# Reading a minibinder interface on ribonuclease VapC

The surface covered on the target, the bacterial ribonuclease VapC, is a largely helical face where hydrophobic side chains lie among charged ones. An 82-residue minibinder lays its first two helices across it. All structures and binding effects here are computational predictions, with no experiments behind them.

Target sequence: MIIVDTGFWLALIDKKDTHHERAKQALKQYNERLITTWSVVTETCYLLLTRKGVDAEIIFINTLQEELFTIFNFKLHHTARIIELMKKYADLPMDLADASLVILAEHLGHGRIFSVDQRDFNTYCWKQSYPFENILF

Starting binder: NEREERRARIAALIALAHELIAERAEENGGEPLPPYEALLIFIEIAEDAADRNRRDDDDGDDDDDHHHHRRRRRRRRRRRRR

Modelled complex:
């Protein structure tokens, strides 16, 4: 499975996004299931609503209802790790959506990701020192 | 009313997506489409419908650039991803 961030969803959904064609090509090239977090879905829906309107966020949620991608939800016992991550990356800063993707990588045992945010995902590590592998570019 | 029209529009878009998915699966020997291909069909239909609605609303006042905000502003790339 390939991890996806909010920026990838927006690039995929918006024809005018600079990375739109690259996002579509990456999906076809890798032919793997996508996985993300509820925190990423929440942020994506907020931005779709404000930029595209309610129809766009409803259709996006419908794709989840139809299981066209997989969703991970962190649990209460992850909060100590999330706090640790937010403290470690306070200078960026790290938001909850980014922290949730580090938790997801630790759950999966790999950091293969589609992200338009090369700077942040070149910086974040999962576990102690494993880098993310941004395969979008 | 507007609520009923929106519900009908969304239902029609979802039904169209399922129709296209079924047609492509049939062309592919009856095998289900990969999830990524089904995802792209939903996304393209939603985007095309949004574009038509904006054009219909702008019919009487076509002096603004289509698909731009009401005011022009320079984007910061970092902020635009959010």
């Amino acid at each position: 499975m390939i991890i996806v961030d909010t920026g990838f969803w927006l690039a995929l959904i918006d024809k005018k996004d600079t990375h739109h064609e690259r996002a579509k090509q990456a999906l076809k090239q890798y032919n793997e299931r996508l996985i993300t977090t509820w925190s990423v879905v929440t942020e994506t829906c907020y931005l779709l609503l404000t930029r595209k309107g309610v129809d766009a966020e409803i259709i996006f949620i419908n794709t989840l209802q139809e299981e066209l991608f997989t969703i991970f939800n962190f649990k209460l016992h992850h909060t100590a790790r999330i706090i640790e991550l937010m403290k470690k990356y306070a200078d960026l800063p790290m938001d909850l959506a980014d922290a949730s993707l580090v938790i997801l990588a630790e759950h999966l045992g790999h950091g293969r990701i589609f992200s338009v945010d090369q700077r942040d995902f070149n910086t974040y590590c999962w576990k102690q020192s494993y880098p993310f592998e941004n395969i979008l570019f | 009313n507007e609520r009923e029209e929106r519900r009908a529009r969304i239902a029609a878009l979802i039904a169209l997506a399922h129709e296209l998915i079924a047609e492509r699966a049939e062309e592919n020997g009856g095998e289900p489409l990969p999830p990524y291909e089904a995802l792209l069909i939903f996304i393209e239909i939603a985007e095309d419908a949004a574009d038509r609605n904006r054009r219909d609303d702008d019919d009487g006042d076509d002096d603004d650039d289509h698909h731009h905000h009401r005011r022009r502003r320079r984007r910061r790339r970092r902020r635009r991803r959010r």

Each step alters the reference, meaning the best design so far, and is compared with it.

## A50G

Binder A50, in helix 2, has no steady target contact. How does A50G alter predicted recognition?

Recognition is about the same, and the change is not kept. The pose shifts and glycine grazes target K52. The lost methyl group seems to matter little here.

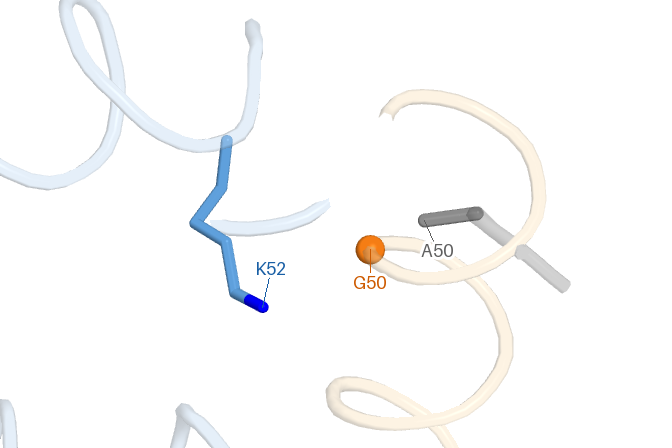
A50G near target K52, with the old side chain gray, the new one orange and target residues blue. Here and below, any dashes link polar atoms that lie close in one sampled model; the discussion ignores those that don't recur across predictions.

## L39Q, R78Q and R82E

Binder L39, in helix 2, rests against target W9, T63 and L68; tail residues R78 and R82 have no steady partners. Is this variant a stronger predicted binder than the reference?

No, weaker, and it is dropped. No reliable pose emerges. A polar glutamine probably suits the hydrophobic patch poorly, though the changes cannot be separated.

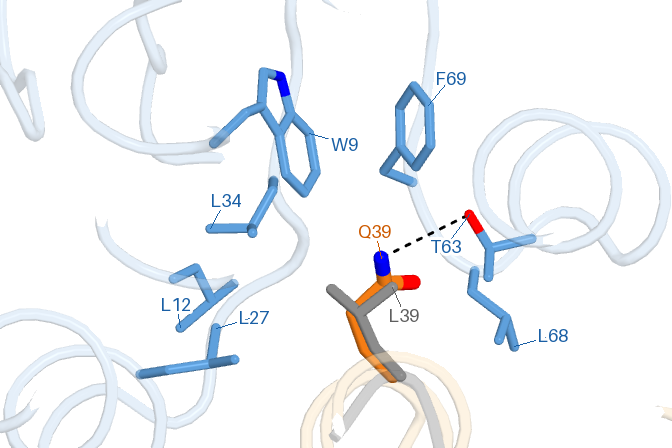
L39Q among target W9, L27, T63 and L68.

## Y36N

Binder Y36, early in helix 2, lies against target L27, K28 and N31. Where does Y36N fall in predicted binding: stronger, weaker or unchanged?

Far stronger, and it becomes the reference. Asparagine still touches L27 and hydrogen-bonds to the backbone of target Y30 and E32. The binder shifts, bringing its L39 onto target L27 and its E47 onto target I13. A compact amide apparently fits this loop better than a bulky ring.

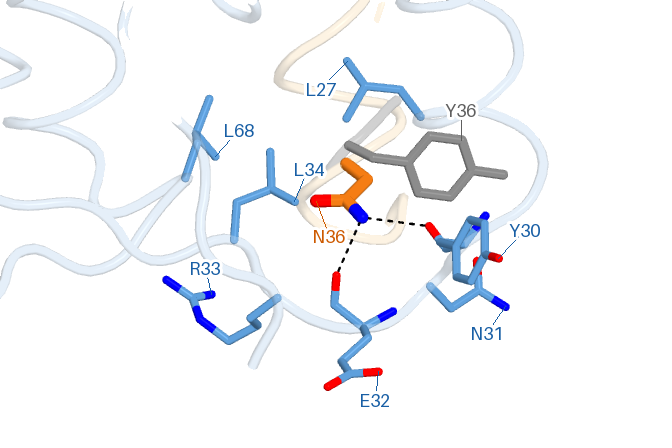
Y36N beside target L27, Y30, N31 and E32.

## R6Y, N36S and E44Q

Binder R6, in helix 1, grazes target V54 and D55. N36 bonds to the target loop, and binder E44 forms a salt bridge with target K24. What happens to predicted recognition?

It worsens greatly, and the reference stays. Tyrosine gains contacts with target V54, D55 and I58, but serine loses the backbone bonds and glutamine the salt bridge. Those losses plausibly outweigh the gain.

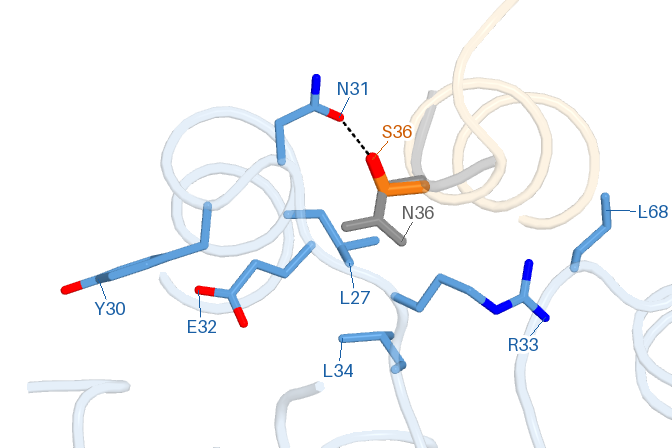
N36S near target L27, Y30 and N31.

## I10N, I45E and E47V

Binder I10, in helix 1, meets target D55 and I58. In helix 2, I45 brushes target I59, while E47 touches target I13 and K15 and bonds to the K15 backbone. Is stronger binding predicted?

No, much weaker, so the variant is discarded. Asparagine hydrogen-bonds to D55 but leaves I58, glutamate finds no partner, and valine keeps the packing without the bond. Thinner hydrophobic cover over I58 and I59 may contribute.

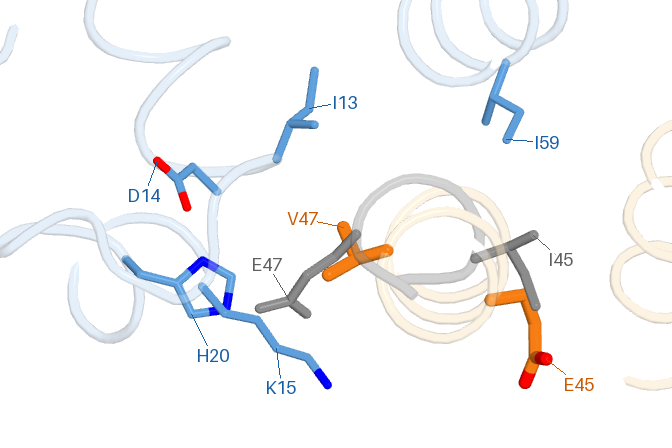
E47V and I45E with target I13, K15 and I59.

## R82Q

The binder's terminal R82 leans on target L92 in the reference. Is R82Q predicted to be stronger, weaker or unchanged?

Essentially unchanged, and it is not adopted. Glutamine has no steady partner, suggesting that the L92 contact is dispensable.

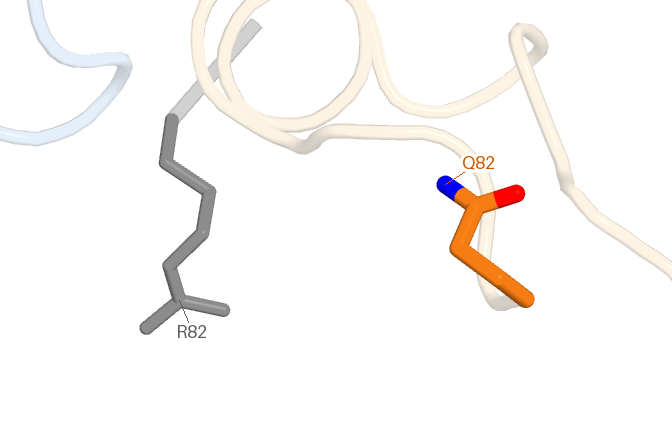
R82Q, with the old binder laid onto the new pose and no target residue near enough to draw.

## I10K, I14E and H18Y

Along helix 1, binder I10 touches target D55 and I58, I14 touches target N62, and H18 hydrogen-bonds to target E66. How does predicted recognition respond?

It worsens sharply, and the changes are dropped. The model finds no trustworthy pose. Charging two hydrophobic contact positions is a plausible cause, but no change is isolated.

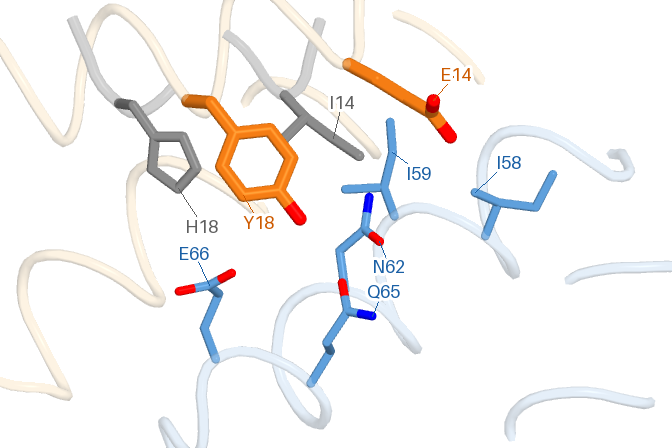
H18Y and I14E near target I58, N62 and E66.

## R9E, P35L and I45L

Binder R9, in helix 1, forms a salt bridge with target D55. In helix 2, P35 touches target L68 and I45 brushes target I59. Does the model favor this variant over the reference?

No, it is predicted to be far weaker and is set aside. The salt bridge disappears, L35 meets target R33 instead, and L45 still only brushes I59. Binder L13 and F42 also leave I59. Repulsion between glutamate and D55 may help displace the binder.

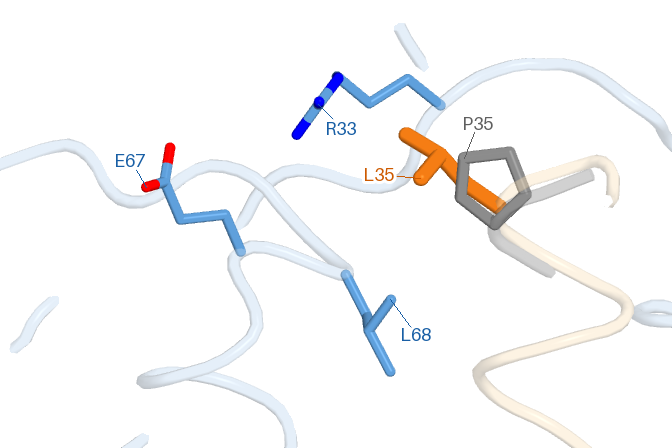
P35L near target R33 and L68.

## R76K

Binder R76, in helix 4, has no lasting target contact. Which way does R76K move predicted binding, if at all?

Hardly at all, so the reference stands. Lysine keeps the charge and likewise finds no partner.

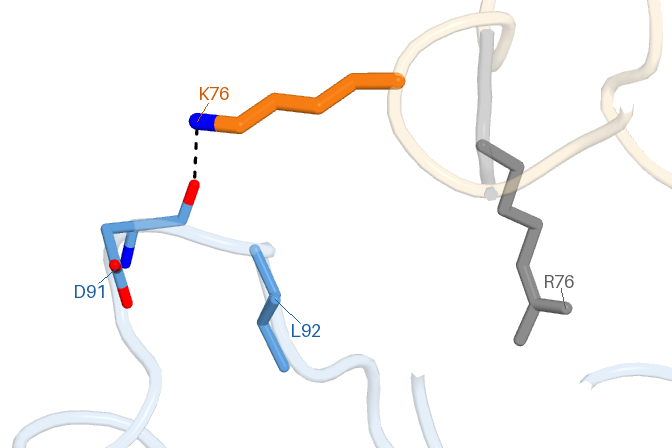
R76K near target D91 and L92, with the old binder laid onto the new pose.

## F42W

Binder F42, midway along helix 2, sits against target I59, T63, E66 and L68. How does F42W affect predicted recognition?

Recognition improves, giving a new reference. Tryptophan keeps those partners and reaches target N62. In the shifted pose, binder I45, A46 and E47 settle against target I59, I13 and H20 respectively, although binder L13 leaves I59. The larger ring probably fills this site more completely.

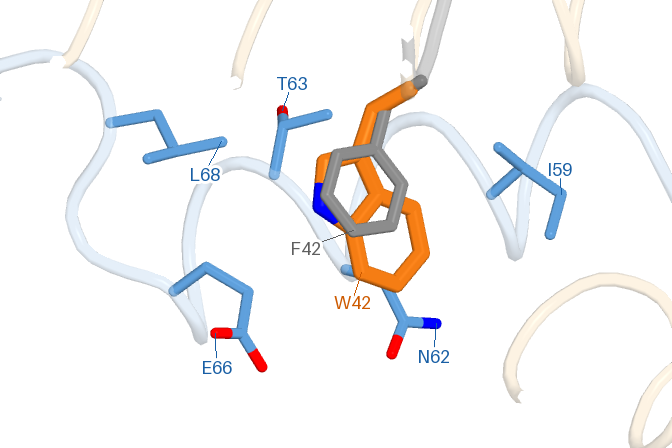
F42W against target I59, N62, T63, E66 and L68.

## R54D, R79K and R80Y

Binder R54, late in helix 2, lies against the similarly charged target K16. R79 and R80, in helix 4, lack steady contacts. Is this variant a stronger predicted binder?

Yes, and it becomes the reference. Aspartate forms a salt bridge with target K52, despite nearing the acidic target D14, and lysine forms one with target D98. Tyrosine rests on target L47, and its backbone hydrogen-bonds to target R51. Better charge pairing and new tail contacts could both contribute.

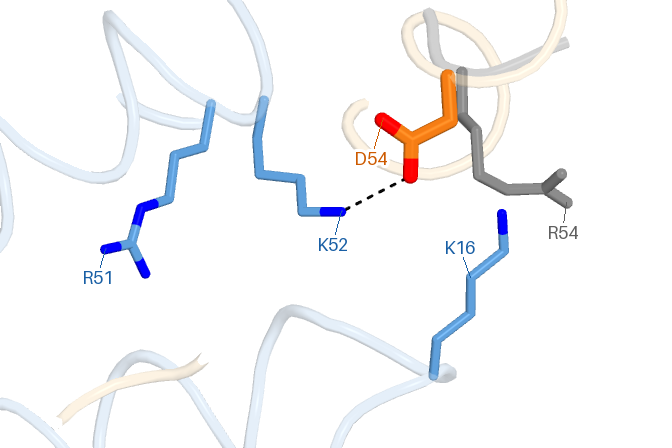
R54D among target K16, R51 and K52.

## D51E

Binder D51, in helix 2, forms a salt bridge with target K15. Is D51E expected to bind more strongly, more weakly or the same?

About the same, and it is not kept. Glutamate preserves the bridge, so either acid seems to serve.

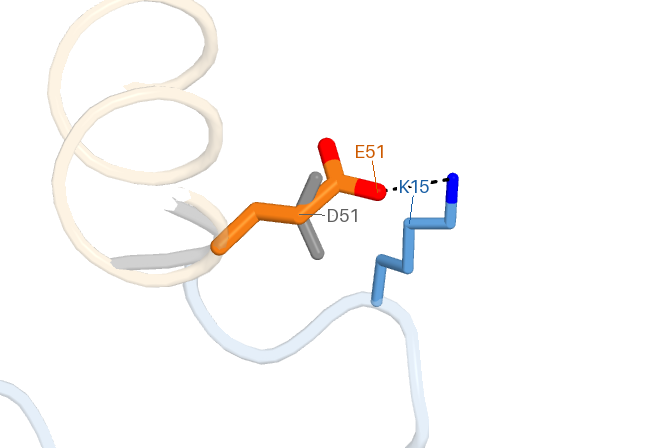
D51E beside target K15.

## A38Q

Binder A38, in helix 2, touches target L68. What does A38Q do to predicted recognition?

Very little, and alanine stays. Glutamine also touches L68, suggesting spare room but little to gain.

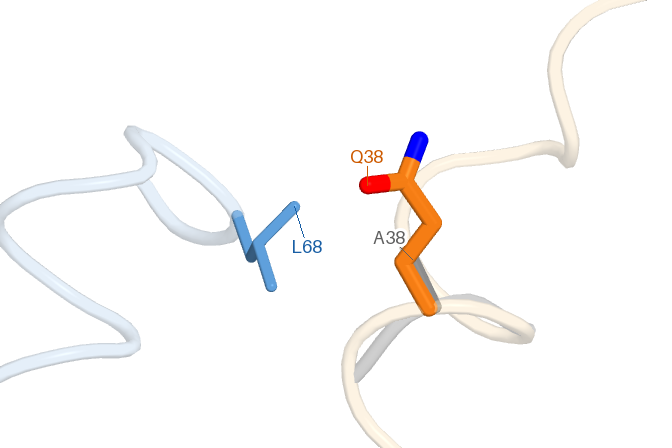
A38Q beside target L68.

## H18K

Binder H18 hydrogen-bonds to target E66. Is H18K predicted to outdo the reference?

No, the two are about equal, and histidine remains. Lysine only skims E66 despite their opposite charges, so the hydrogen bond appears inessential.

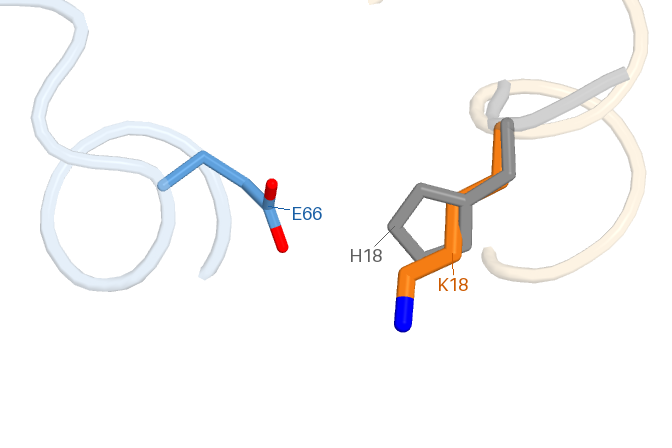
H18K near target E66.

## R9K, L39N and R81K

Binder R9 pairs with target D55, L39 nestles among target W9, L27, T63 and L68, and tail residue R81 grazes target R51. Is predicted binding stronger, weaker or unchanged?

Far weaker, and the variant is discarded. K9 keeps the salt bridge and K81 has no partner. Asparagine touches L68 and bonds to its backbone but abandons the rest of the patch. As with L39Q, losing leucine is the likely cause, though neither change is tested alone.

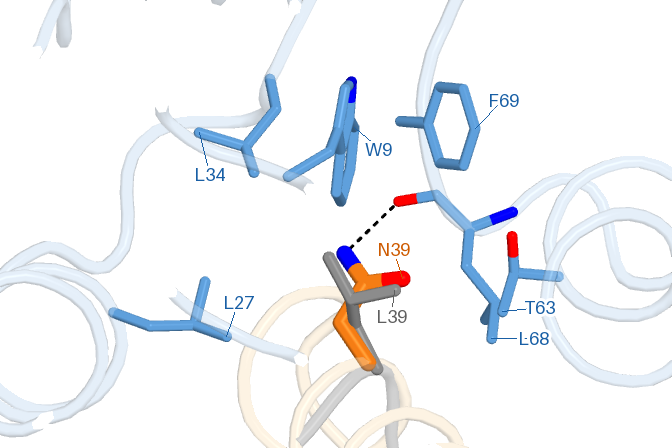
L39N among target W9, L27, T63 and L68.

## R77Y

Binder R77, in helix 4, has no steady partner. How does R77Y alter predicted recognition?

Recognition is much the same, and the reference stands. Tyrosine lies against target E43, Y46 and L47; the contacts do not explain why this brings no gain.

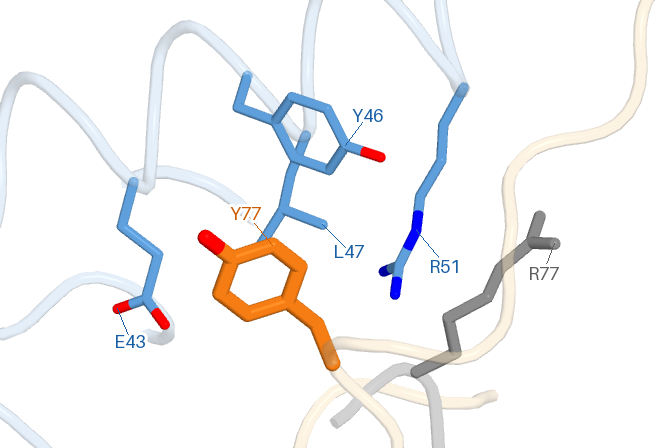
R77Y with target E43, Y46 and L47.

## N36T, D51H and R82Y

Binder N36 bonds to the backbone of target Y30 and E32, D51 pairs with target K15, and R82 now grazes target R51. Is this variant a stronger predicted binder?

No, weaker, and it is dropped. Threonine, like serine, misses the backbone bonds. Histidine loses K15, and tyrosine merely brushes target D17. Either lost polar anchor could be responsible.

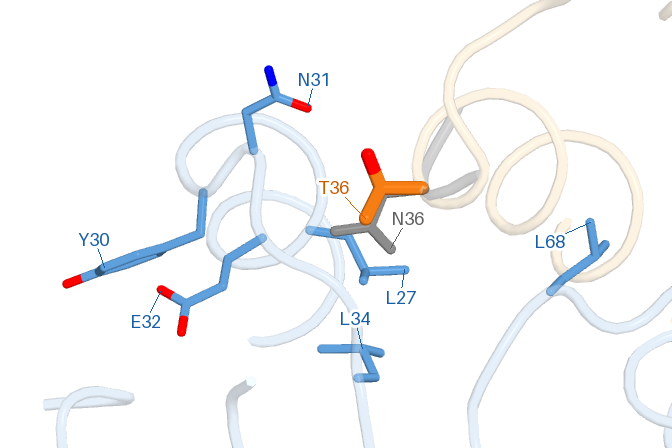
N36T near target L27, Y30, N31 and E32.

## L13R, H18N and A49Q

Binder L13, in helix 1, is back against target I59 in the reference. H18 bonds to target E66, and A49, in helix 2, touches target D55. Where does predicted binding land: stronger, weaker or unchanged?

Much weaker, so the reference stays. Arginine only grazes D55 and I59, the other new residues lack partners, and binder E44 loses its bridge to target K24. Since H18K is tolerated, charge at position 13 or bulk at 49 is the likelier culprit.

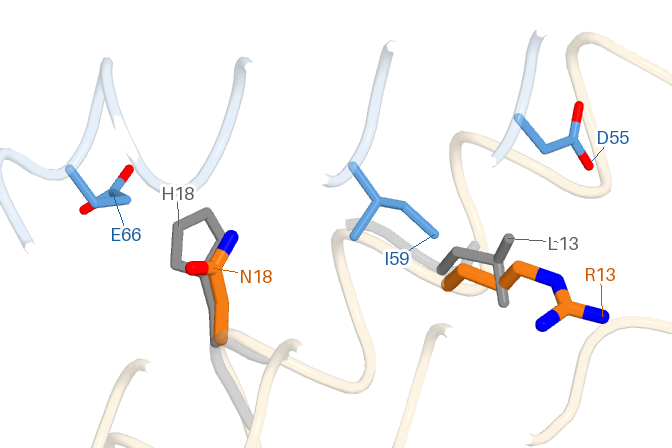
L13R and H18N near target D55, I59 and E66.

## What this target wants from a binder

The best design carries Y36N, F42W, R54D, R79K and R80Y. It is predicted to bind far better than the start, with a confidently modelled interface.

Final binder: NEREERRARIAALIALAHELIAERAEENGGEPLPPNEALLIWIEIAEDAADRNDRDDDDGDDDDDHHHHRRRRRRRRRKYRR

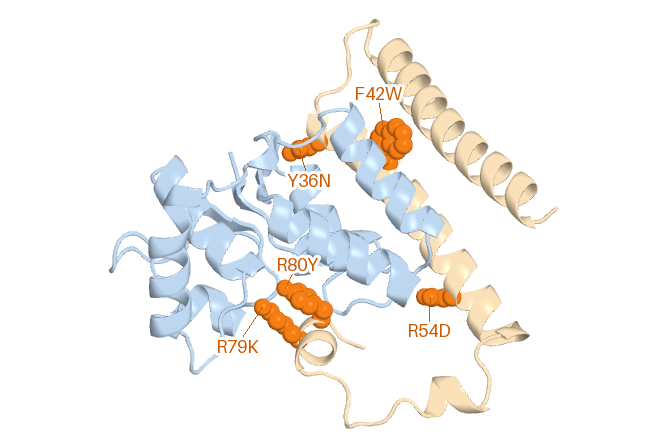
The final complex, with the target pale blue, the binder pale orange and side chains that differ from the start as orange spheres.

The predictions most clearly favor asparagine at binder position 36, bonding to the backbone of target Y30 and E32, and tryptophan at 42, spanning target I59 to L68. Each is supported by a change made alone.

Grouped changes suggest keeping leucine at binder position 39 for the target patch around W9 and L68, and hydrophobic residues at 10, 13, 14 and 45 for target I58, I59 and N62. Around this core, the predictions favor complementary charges: a base at 9 for target D55, and acids at 44, 51 and 54 for target K24, K15 and K52. Binder K79 and Y80 may add support.

The models argue against polar residues in the hydrophobic core, serine or threonine at 36, and an acid facing target D55. The single changes tried at binder positions 18, 38, 50, 76, 77 and 82 make little predicted difference, even where they add contacts.